User: The target is a dienelactone hydrolase domain-containing protein from Agaricomycetes.

Target sequence: MSFCKDCVQGVRHEGEAQGTLMSIGGVACYVATPTIDYPKDKVILFLPDVFGIQLINAKLLADDFAINGFKVIAIDYFNGDSLPAGAMSSPSFDLKAWFAKHGSEQTRPSLDKVIAALKEEGVTKFGATGYCFGGRYTFDLAFENVIQCSVISHPSLLKVPDDLQTYFIKSQAPLLINSCEFDERFPAEAQAKADEIFGDGKFAPGYKREYFPGCTHGFAVRGDITKPLIKAGKEGSFKAAVEFFREHL

Starting minibinder: QIKTAYDLYDAVVAGEDPEKLKDIQADKNFLLFVINYRIEELGPEKYTKEDRKNVKKSLKYIEEQEKKQ

Structure prediction before any mutation:
């Protein structure tokens, strides 16, 4: 058996979080730092779904990027008010009110504060990996060329084709889309439209879309790994993201 | 009758009257969030072609209501 140091270290499905909760720009973040030598001027922004940075799966995934040599900042842009467990089945929880309180006008200022503080600390290159809700903010940052490499997985809140066309026109960031079979928010026609707009070398900065059959929304973070296709999707989307960041960040 | 996000999913996939969406002031983003998360929890084998047809019917209804605004 041999260890291949240039190979992608695989995603973990269980274990203990190894990173640190800290404040950056006045915003709570989960920070995963490589134990090997790494470029100090680069970070990956981990832009979580509605369950935020408290989800153990999100922490483990951030740690897995750090094992692969990337410093990761997972940002609590919900300011301690991420969607609680059980909200979907609770008659007493007002889910619509929660969404009204956590639109871009409420979340983007926290994201901006973190980015500004990181720049003051000497970071000059930003990647982003956005999951579900975080896909929206990945696109918004890329529209402004704040980030230099974009990965989105099962993205939410994108207006198709409009946001794809805007990305094509405004962004210089290479784009990876990790997509799947069962996603009513980014369905087959949206996936096809992305390939039409960005594919065949049309998007000069670089474009790739991975497709994971049998997977459902959320597969990149919290998929049921007892199902072989979902396990393959979680592992494959992580591997694709690491390879993409190695190539472009 | 619709008290939780799970109740909303059940009503939509069962093909219940889309007018219930008005009663809870559901919008497109809210409905899509609920549908996607429930499919994830139940697993893809539990999301039938008939369920998808009923989801598309509710989405079309919401899109038509939003255009009237």
């Amino acid at each position: 058996m041999s260890f291949c140091k240039d190979c992608v270290q695989g995603v973990r499905h269980e274990g203990e979080a190894q990173g640190t909760l800290m404040s950056i720009g006045g915003v709570a973040c989960y920070v995963a730092t490589p134990t090997i030598d790494y470029p100090k001027d680069k970070v990956i922004l981990f832009l979580p779904d509605v369950f935020g940075i408290q989800l153990i799966n999100a922490k483990l995934l951030a740690d897995d990027f750090a094992i692969n040599g990337f410093k990761v900042i997972a940002i609590d842009y919900f300011n301690g008010d991420s969607l609680p467990a059980g909200a979907m089945s609770s008659p007493s929880f007002d889910l619509k009110a929660w969404f009204a309180k956590h639109g871009s006008e409420q979340t983007r200022p926290s994201l901006d504060k973190v980015i500004a503080a990181l720049k003051e600390e000497g970071v000059t290159k930003f990647g982003a990996t956005g999951y579900c809700f975080g896909g929206r903010y990945t696109f918004d940052l890329a529209f402004e060329n704040v980030i230099q490499c974009s990965v989105i997985s099962h993205p939410s809140l994108l207006k198709v084709p409009d946001d794809l066309q805007t990305y094509f026109i405004k962004s210089q960031a290479p784009l990876l889309i990790n997509s799947c079979e069962f996603d009513e928010r980014f369905p087959a026609e949206a996936q096809a439209k992305a390939d039409e707009i960005f594919g065949d070398g049309k998007f000069a900065p670089g474009y790739k879309r991975e497709y994971f059959p049998g997977c459902t929304h959320g597969f990149a973070v919290r998929g049921d790994i007892t199902k072989p296709l979902i396990k393959a999707g979680k592992e494959g989307s992580f591997k694709a993201a690491v390879e993409f960041f190695r190539e472009h960040l | 009758q619709i008290k939780t996000a799970y109740d909303l999913y059940d009503a939509v996939v069962a093909g219940e009257d889309p007018e219930k969406l008005k009663d809870i002031q559901a919008d497109k983003n809210f409905l899509l969030f609920v549908i996607n998360y429930r499919i994830e929890e139940l697993g893809p084998e539990k999301y039938t072609k008939e369920d998808r047809k009923n989801v598309k019917k509710s989405l079309k209804y919401i899109e038509e209501q939003e255009k009237k605004q």

Model: Every structure and outcome here is a computational prediction, not an assay result.

User: What happens to affinity when Y6F+Y37F is introduced into the binder?

Model: Predicted affinity rises, making this the current lead. Each ring loses a hydroxyl but keeps its contacts: binder position 6, in helix 1, with target M88 and S89, and position 37, in helix 3, with target F51 and M88. Phenylalanine may better suit these largely nonpolar surroundings, though neither mutation can be credited alone.

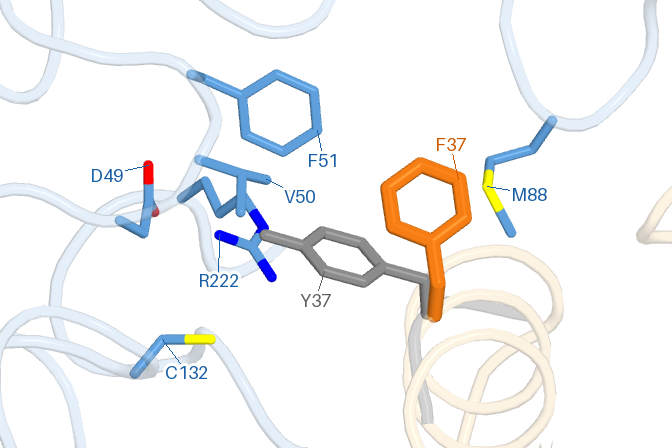
Binder Y37F near target V50, F51 and M88, with the old side chain gray, the new one orange and target residues blue. These views use one predicted model apiece and draw its polar contacts as dashes; the text follows the consensus of the predictions, so the two can differ.

User: Should I expect A5L+A26I+F30Y to boost binding?

Model: No, expect a decline. Binder L5 reaches target L95, but its backbone hydrogen bond moves from M88 to P91, and binder F6 loses its own bond to M88. This suggests that helix 1 shifts. Binder Y30 keeps the old ring's partners, while I26, in a loop, finds no lasting contact.

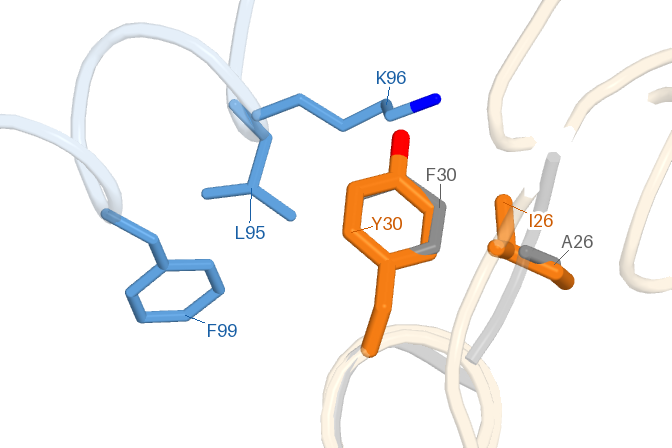
Binder F30Y and A26I with target L95, K96 and F99.

User: Is complex formation favoured or disfavoured by F6I+I39M?

Model: Neither; predicted binding is about the same, so the current lead stays. Binder I6 preserves the contacts with target M88 and S89. Binder M39 rests against target F182, which isoleucine only grazes, but binder F33 and V34 lose contact with target M88, perhaps cancelling any gain.

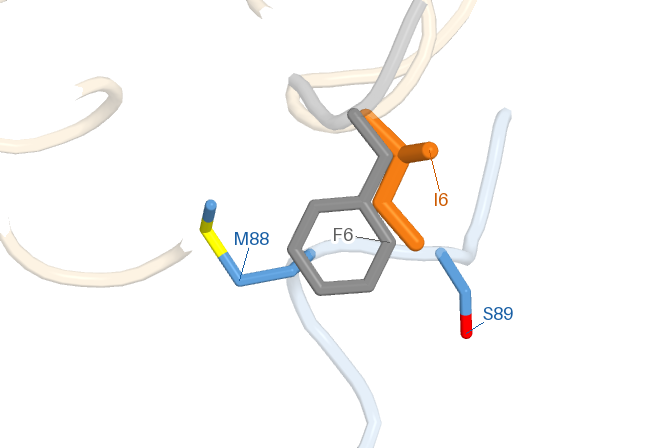
Binder F6I beside target M88 and S89.

User: Good or bad for binding: L32R+R52F?

Model: Very bad, by prediction. In the current lead, binder L32 lies against target E184 and R185, and binder R52, in helix 4, forms a salt bridge with E184. The variant cannot be placed reliably, so its contacts are unknown. Removing that bridge and putting a positive charge beside target R185 are both plausible costs.

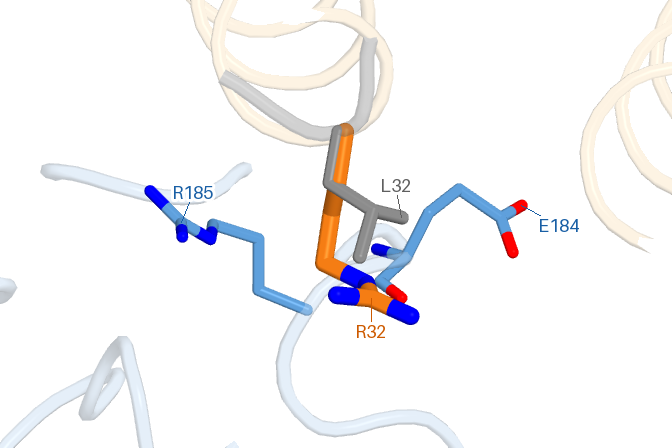
Binder L32R, overlaid on the current lead's pose, with target E184 and R185.

User: Would A5P+F30M+N36D be a step backward?

Model: No, a predicted step forward, and it becomes the current lead. In helix 3, binder D36 gives up asparagine's hydrogen bonds to target D183 and H217, but gains a salt bridge to R185 and a hydrogen bond to its backbone. That may outweigh repulsion from target D183. Binder P5 adds contact with target L95 while losing the backbone bond to M88, and binder M30 keeps target L95 and K96 but not F99. The three contributions cannot be separated.

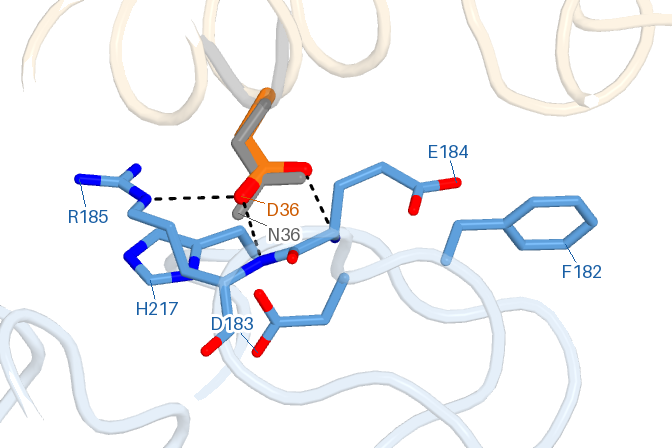
Binder N36D among target D183, E184, R185 and H217.

User: What happens to affinity with T4Y+P5Y+F37Y?

Model: Predicted affinity holds steady, and the mutations are not kept. Binder Y4 loses threonine's contacts with target S89, S90 and P91, while binder Y5 gains hydrogen bonds to the backbone of target F93 and L95. Binder Y37 retains only target M88, dropping V50, F51 and L83. The polar gains may offset the lost packing.

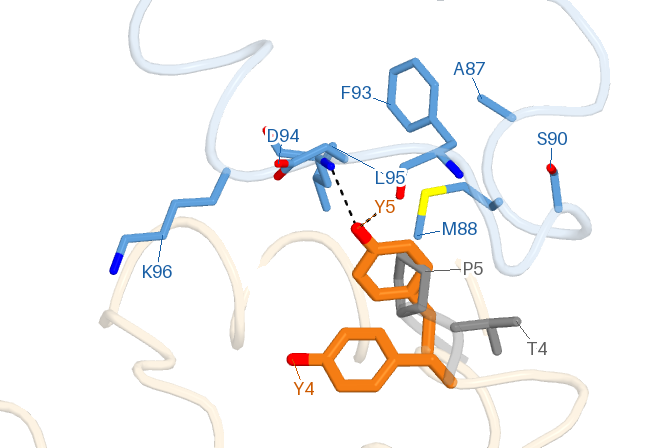
Binder P5Y and T4Y with target M88, S90, F93 and L95.

User: Should I expect A14E+A26P to boost binding?

Model: No, expect little change, so the current lead stands. Neither binder position, 14 in helix 1 or 26 in a loop, holds a contact with the target before or after. Neighbouring binder Q25 gains a backbone hydrogen bond to target K96, without evident benefit.

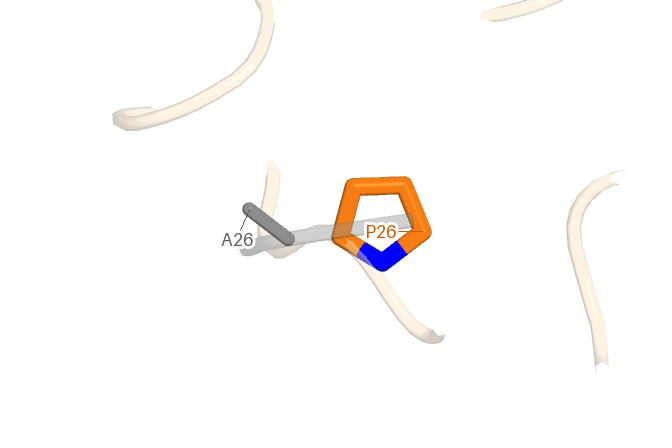
Binder A26P, with no target residue near enough to draw.

User: Is complex formation favoured or disfavoured by F6I+R52E?

Model: Disfavoured, in the prediction. Binder R52 forms salt bridges with target E184 and E189, whereas E52 puts a negative charge beside E184. Binder I6 keeps phenylalanine's contacts and appears tolerated in F6I+I39M, so the charge reversal is the likelier cause.

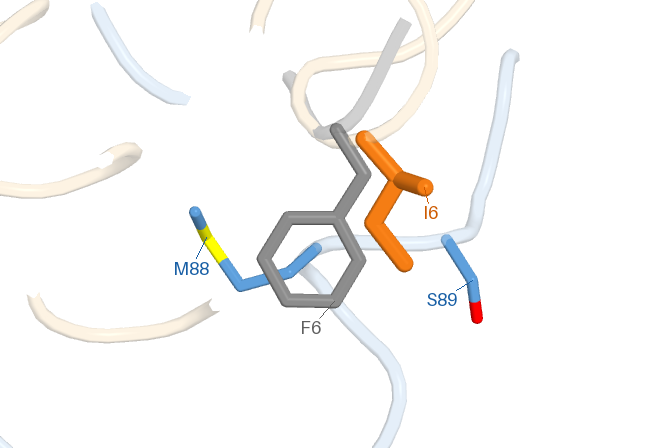
Binder F6I with target M88 and S89.

User: Good or bad for binding: F6M+G43S+E45R?

Model: Bad, with a large predicted drop. Binder M6 only brushes target M88, losing the backbone bond there and the contact with S89. In the binder loop after helix 3, E45R removes a salt bridge with target K227, and S43 makes no lasting contact. Arginine probably suits that lysine poorly, but either region could contribute.

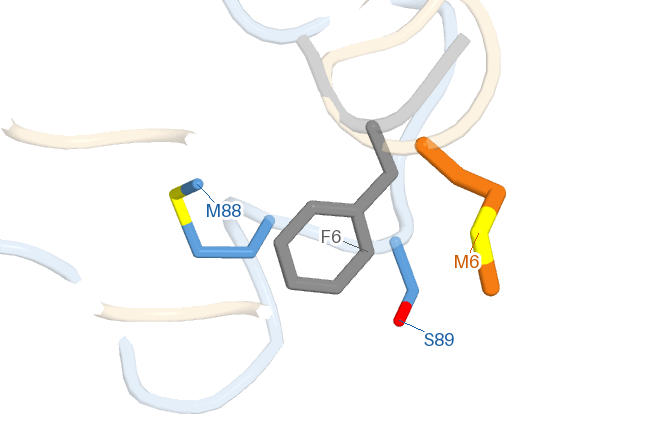
Binder F6M with target M88 and S89.

User: Would F33L+D36Y be a step backward?

Model: Yes, predicted binding worsens sharply. The smaller binder L33 keeps target V50, F99 and R185 but no longer reaches C132, S156 or L157. Binder Y36 hydrogen bonds to target R222, at the expense of the R185 salt bridge and the bonds to the E184 and R185 backbone. An underfilled pocket and lost polar anchoring may both matter.

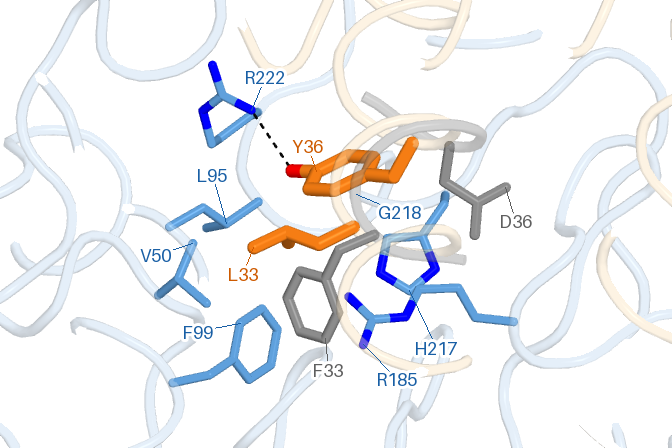
Binder D36Y and F33L with target V50, F99, R185, H217 and R222.

User: What happens to affinity with P5D+F33Y+E40D?

Model: Predicted affinity falls. Binder D5 loses most of proline's contact with target M88 and L95, nonpolar partners unlikely to welcome a charge. Binder Y33 gains a hydrogen bond to target S156 but loses L157, and the shorter binder D40 still pairs with target R222. Binder T4 and F6 also lose contacts, so loosening near helix 1 is one possible explanation.

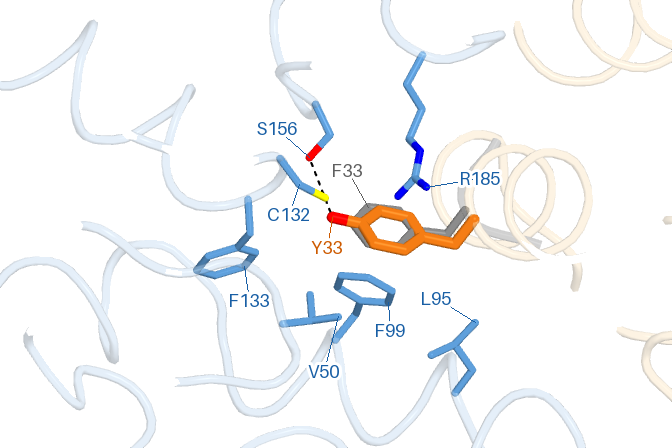
Binder F33Y among target V50, F99, C132, S156 and R185.

User: Should I expect F6L+M30R+F33Y to boost binding?

Model: No, expect a steep decline. Binder L6 lets go of target M88, and binder R30 largely loses methionine's packing against target L95 and K96, perhaps repelled by the lysine. Binder Y33 again hydrogen bonds to target S156, which may not repay the cost of burying a hydroxyl.

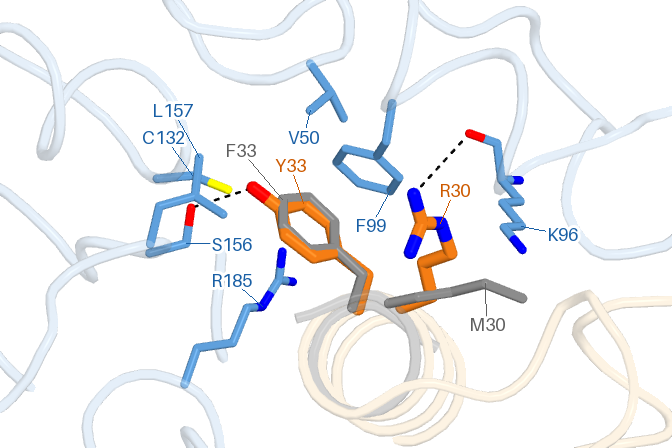
Binder F33Y and M30R with target K96, F99, S156 and L157.

User: Is complex formation favoured or disfavoured by L32D+D36T?

Model: It is predicted to be disfavoured. Binder D32 loses leucine's contact with target E184, possibly through charge repulsion. Binder T36 still touches target R185 and H217, but lacks aspartate's salt bridge and its bonds to the target backbone. Both mutations appear to loosen the hold on the same target loop.

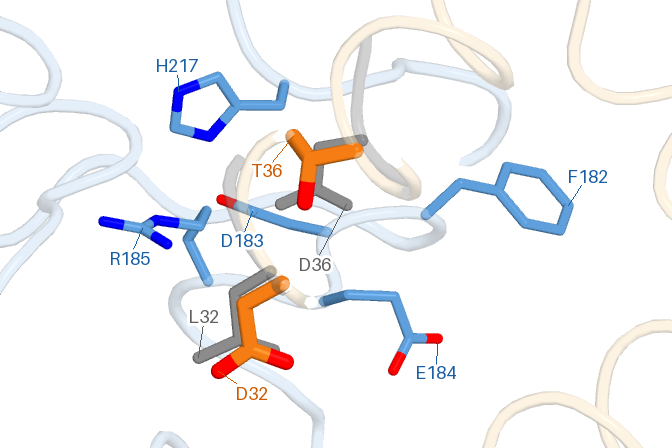
Binder D36T and L32D with target D183, E184, R185 and H217.

User: Good or bad for binding: T4N+F6K+R38H?

Model: Good, by prediction, and this design becomes the current lead. Binder N4 and K6 give up their predecessors' contacts along target M88 to P91, and binder H38 merely grazes M88, where arginine has no stable partner. Binder F33 gains target L83 and M88 while losing C132, S156 and R185. These contacts do not readily explain the improvement.

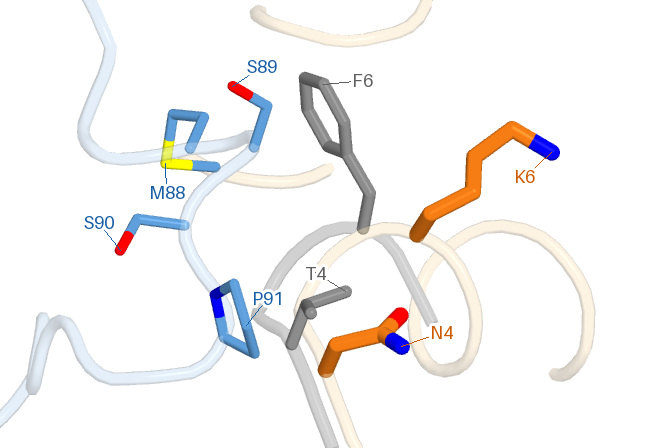
Binder T4N and F6K with target M88, S89, S90 and P91.

User: Would Q25D+M30F+E40K be a step backward?

Model: Yes, modelled binding worsens greatly. Binder D25 adds a salt bridge to target K96, and binder F30 settles against target F93 and L95. However, E40K replaces the salt bridge to target R222 with adjacent positive charges, which seems the likeliest source of harm.

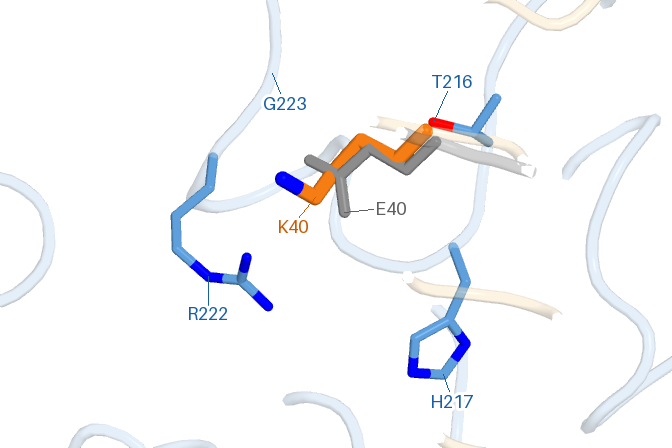
Binder E40K with target T216, H217, R222 and G223.

User: What happens to affinity with D27L+E40W+P44N?

Model: Predicted affinity falls steeply. No dependable bound arrangement emerges, so only the old contacts offer clues. Tryptophan cannot reproduce binder E40's salt bridge to target R222, and asparagine may fit less well than binder P44 against target F182 and T216. Binder D27 has only a glancing contact with target K96 to lose.

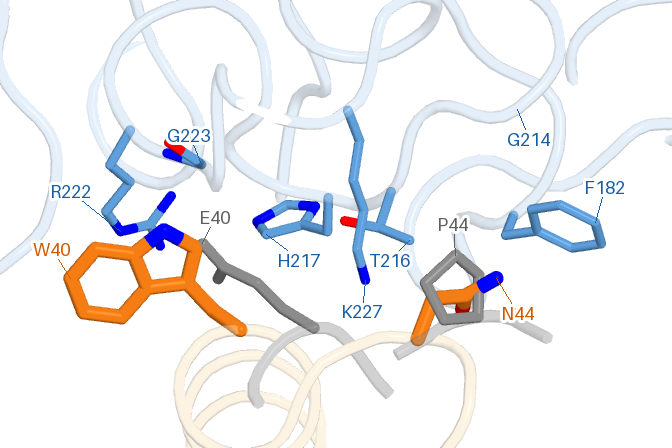
Binder E40W and P44N with target F182, T216 and R222.

User: Should I expect V34F+D36E+G43W to boost binding?

Model: No, expect a large decline. How this variant sits on the target is uncertain, but every mutation adds bulk: at binder V34 against target M88, at binder D36 against target D183 to R185 and H217, and at binder G43 near target K227. Crowding is a reasonable guess, and glutamate may be too long to reproduce aspartate's bonds.

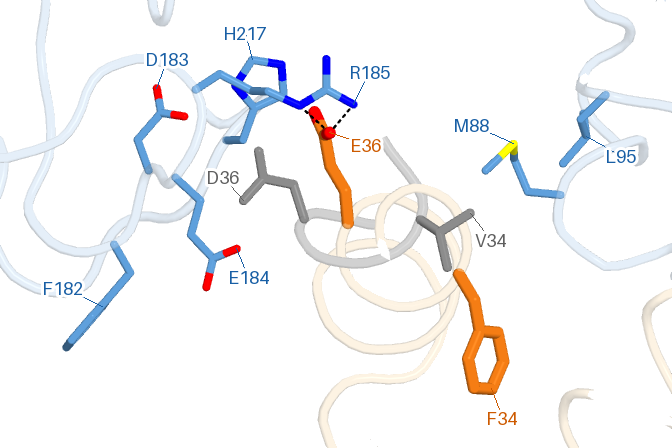
Binder D36E and V34F with target M88, E184, R185 and H217.

User: Which design comes out best overall?

Model: The one carrying T4N+A5P+Y6K+F30M+N36D+Y37F+R38H. It is predicted to bind far better than the start, with a confidently modelled interface.

Final sequence: QIKNPKDLYDAVVAGEDPEKLKDIQADKNMLLFVIDFHIEELGPEKYTKEDRKNVKKSLKYIEEQEKKQ

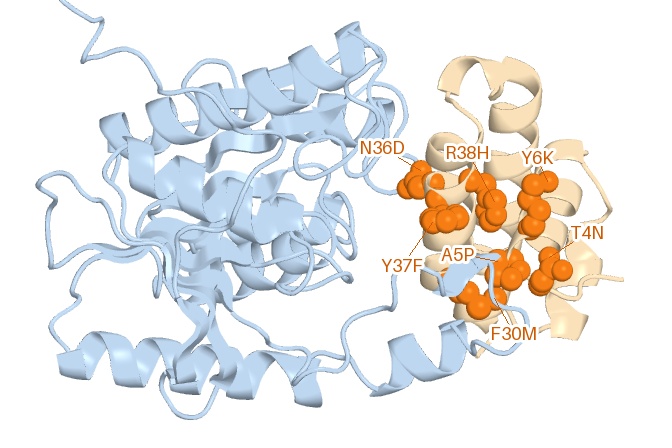
The whole final complex, with the target pale blue, the binder pale orange and side chains that differ from the start as orange spheres.

User: What does this target want from a binder?

Model: The predictions favour an interface built on binder helix 3, although mutations come in groups, so individual preferences are inferences. Its nonpolar part uses binder F33 against target V50, L83, M88, L95 and F99, with binder V34, F37 and, from helix 1, P5 also covering M88. Binder L32 and I35 lie against target E184, and binder P44 and Y47 against target F182.

The predictions also favour matched charges: aspartate at binder 36 for target R185 and the nearby backbone, glutamate at binder 40 for target R222, and binder R52 and K56 for the acidic patch at target E184 and E189. Contacts from binder positions 4 and 6 appear dispensable.

They argue against reversing the charge at binder 40, 45 or 52, adding charge at 5, 30 or 32, replacing F33 with leucine or tyrosine, and putting threonine or a larger side chain at 36. A new hydrogen bond or salt bridge is no assurance of better predicted binding when the same design disturbs existing packing or charge pairs.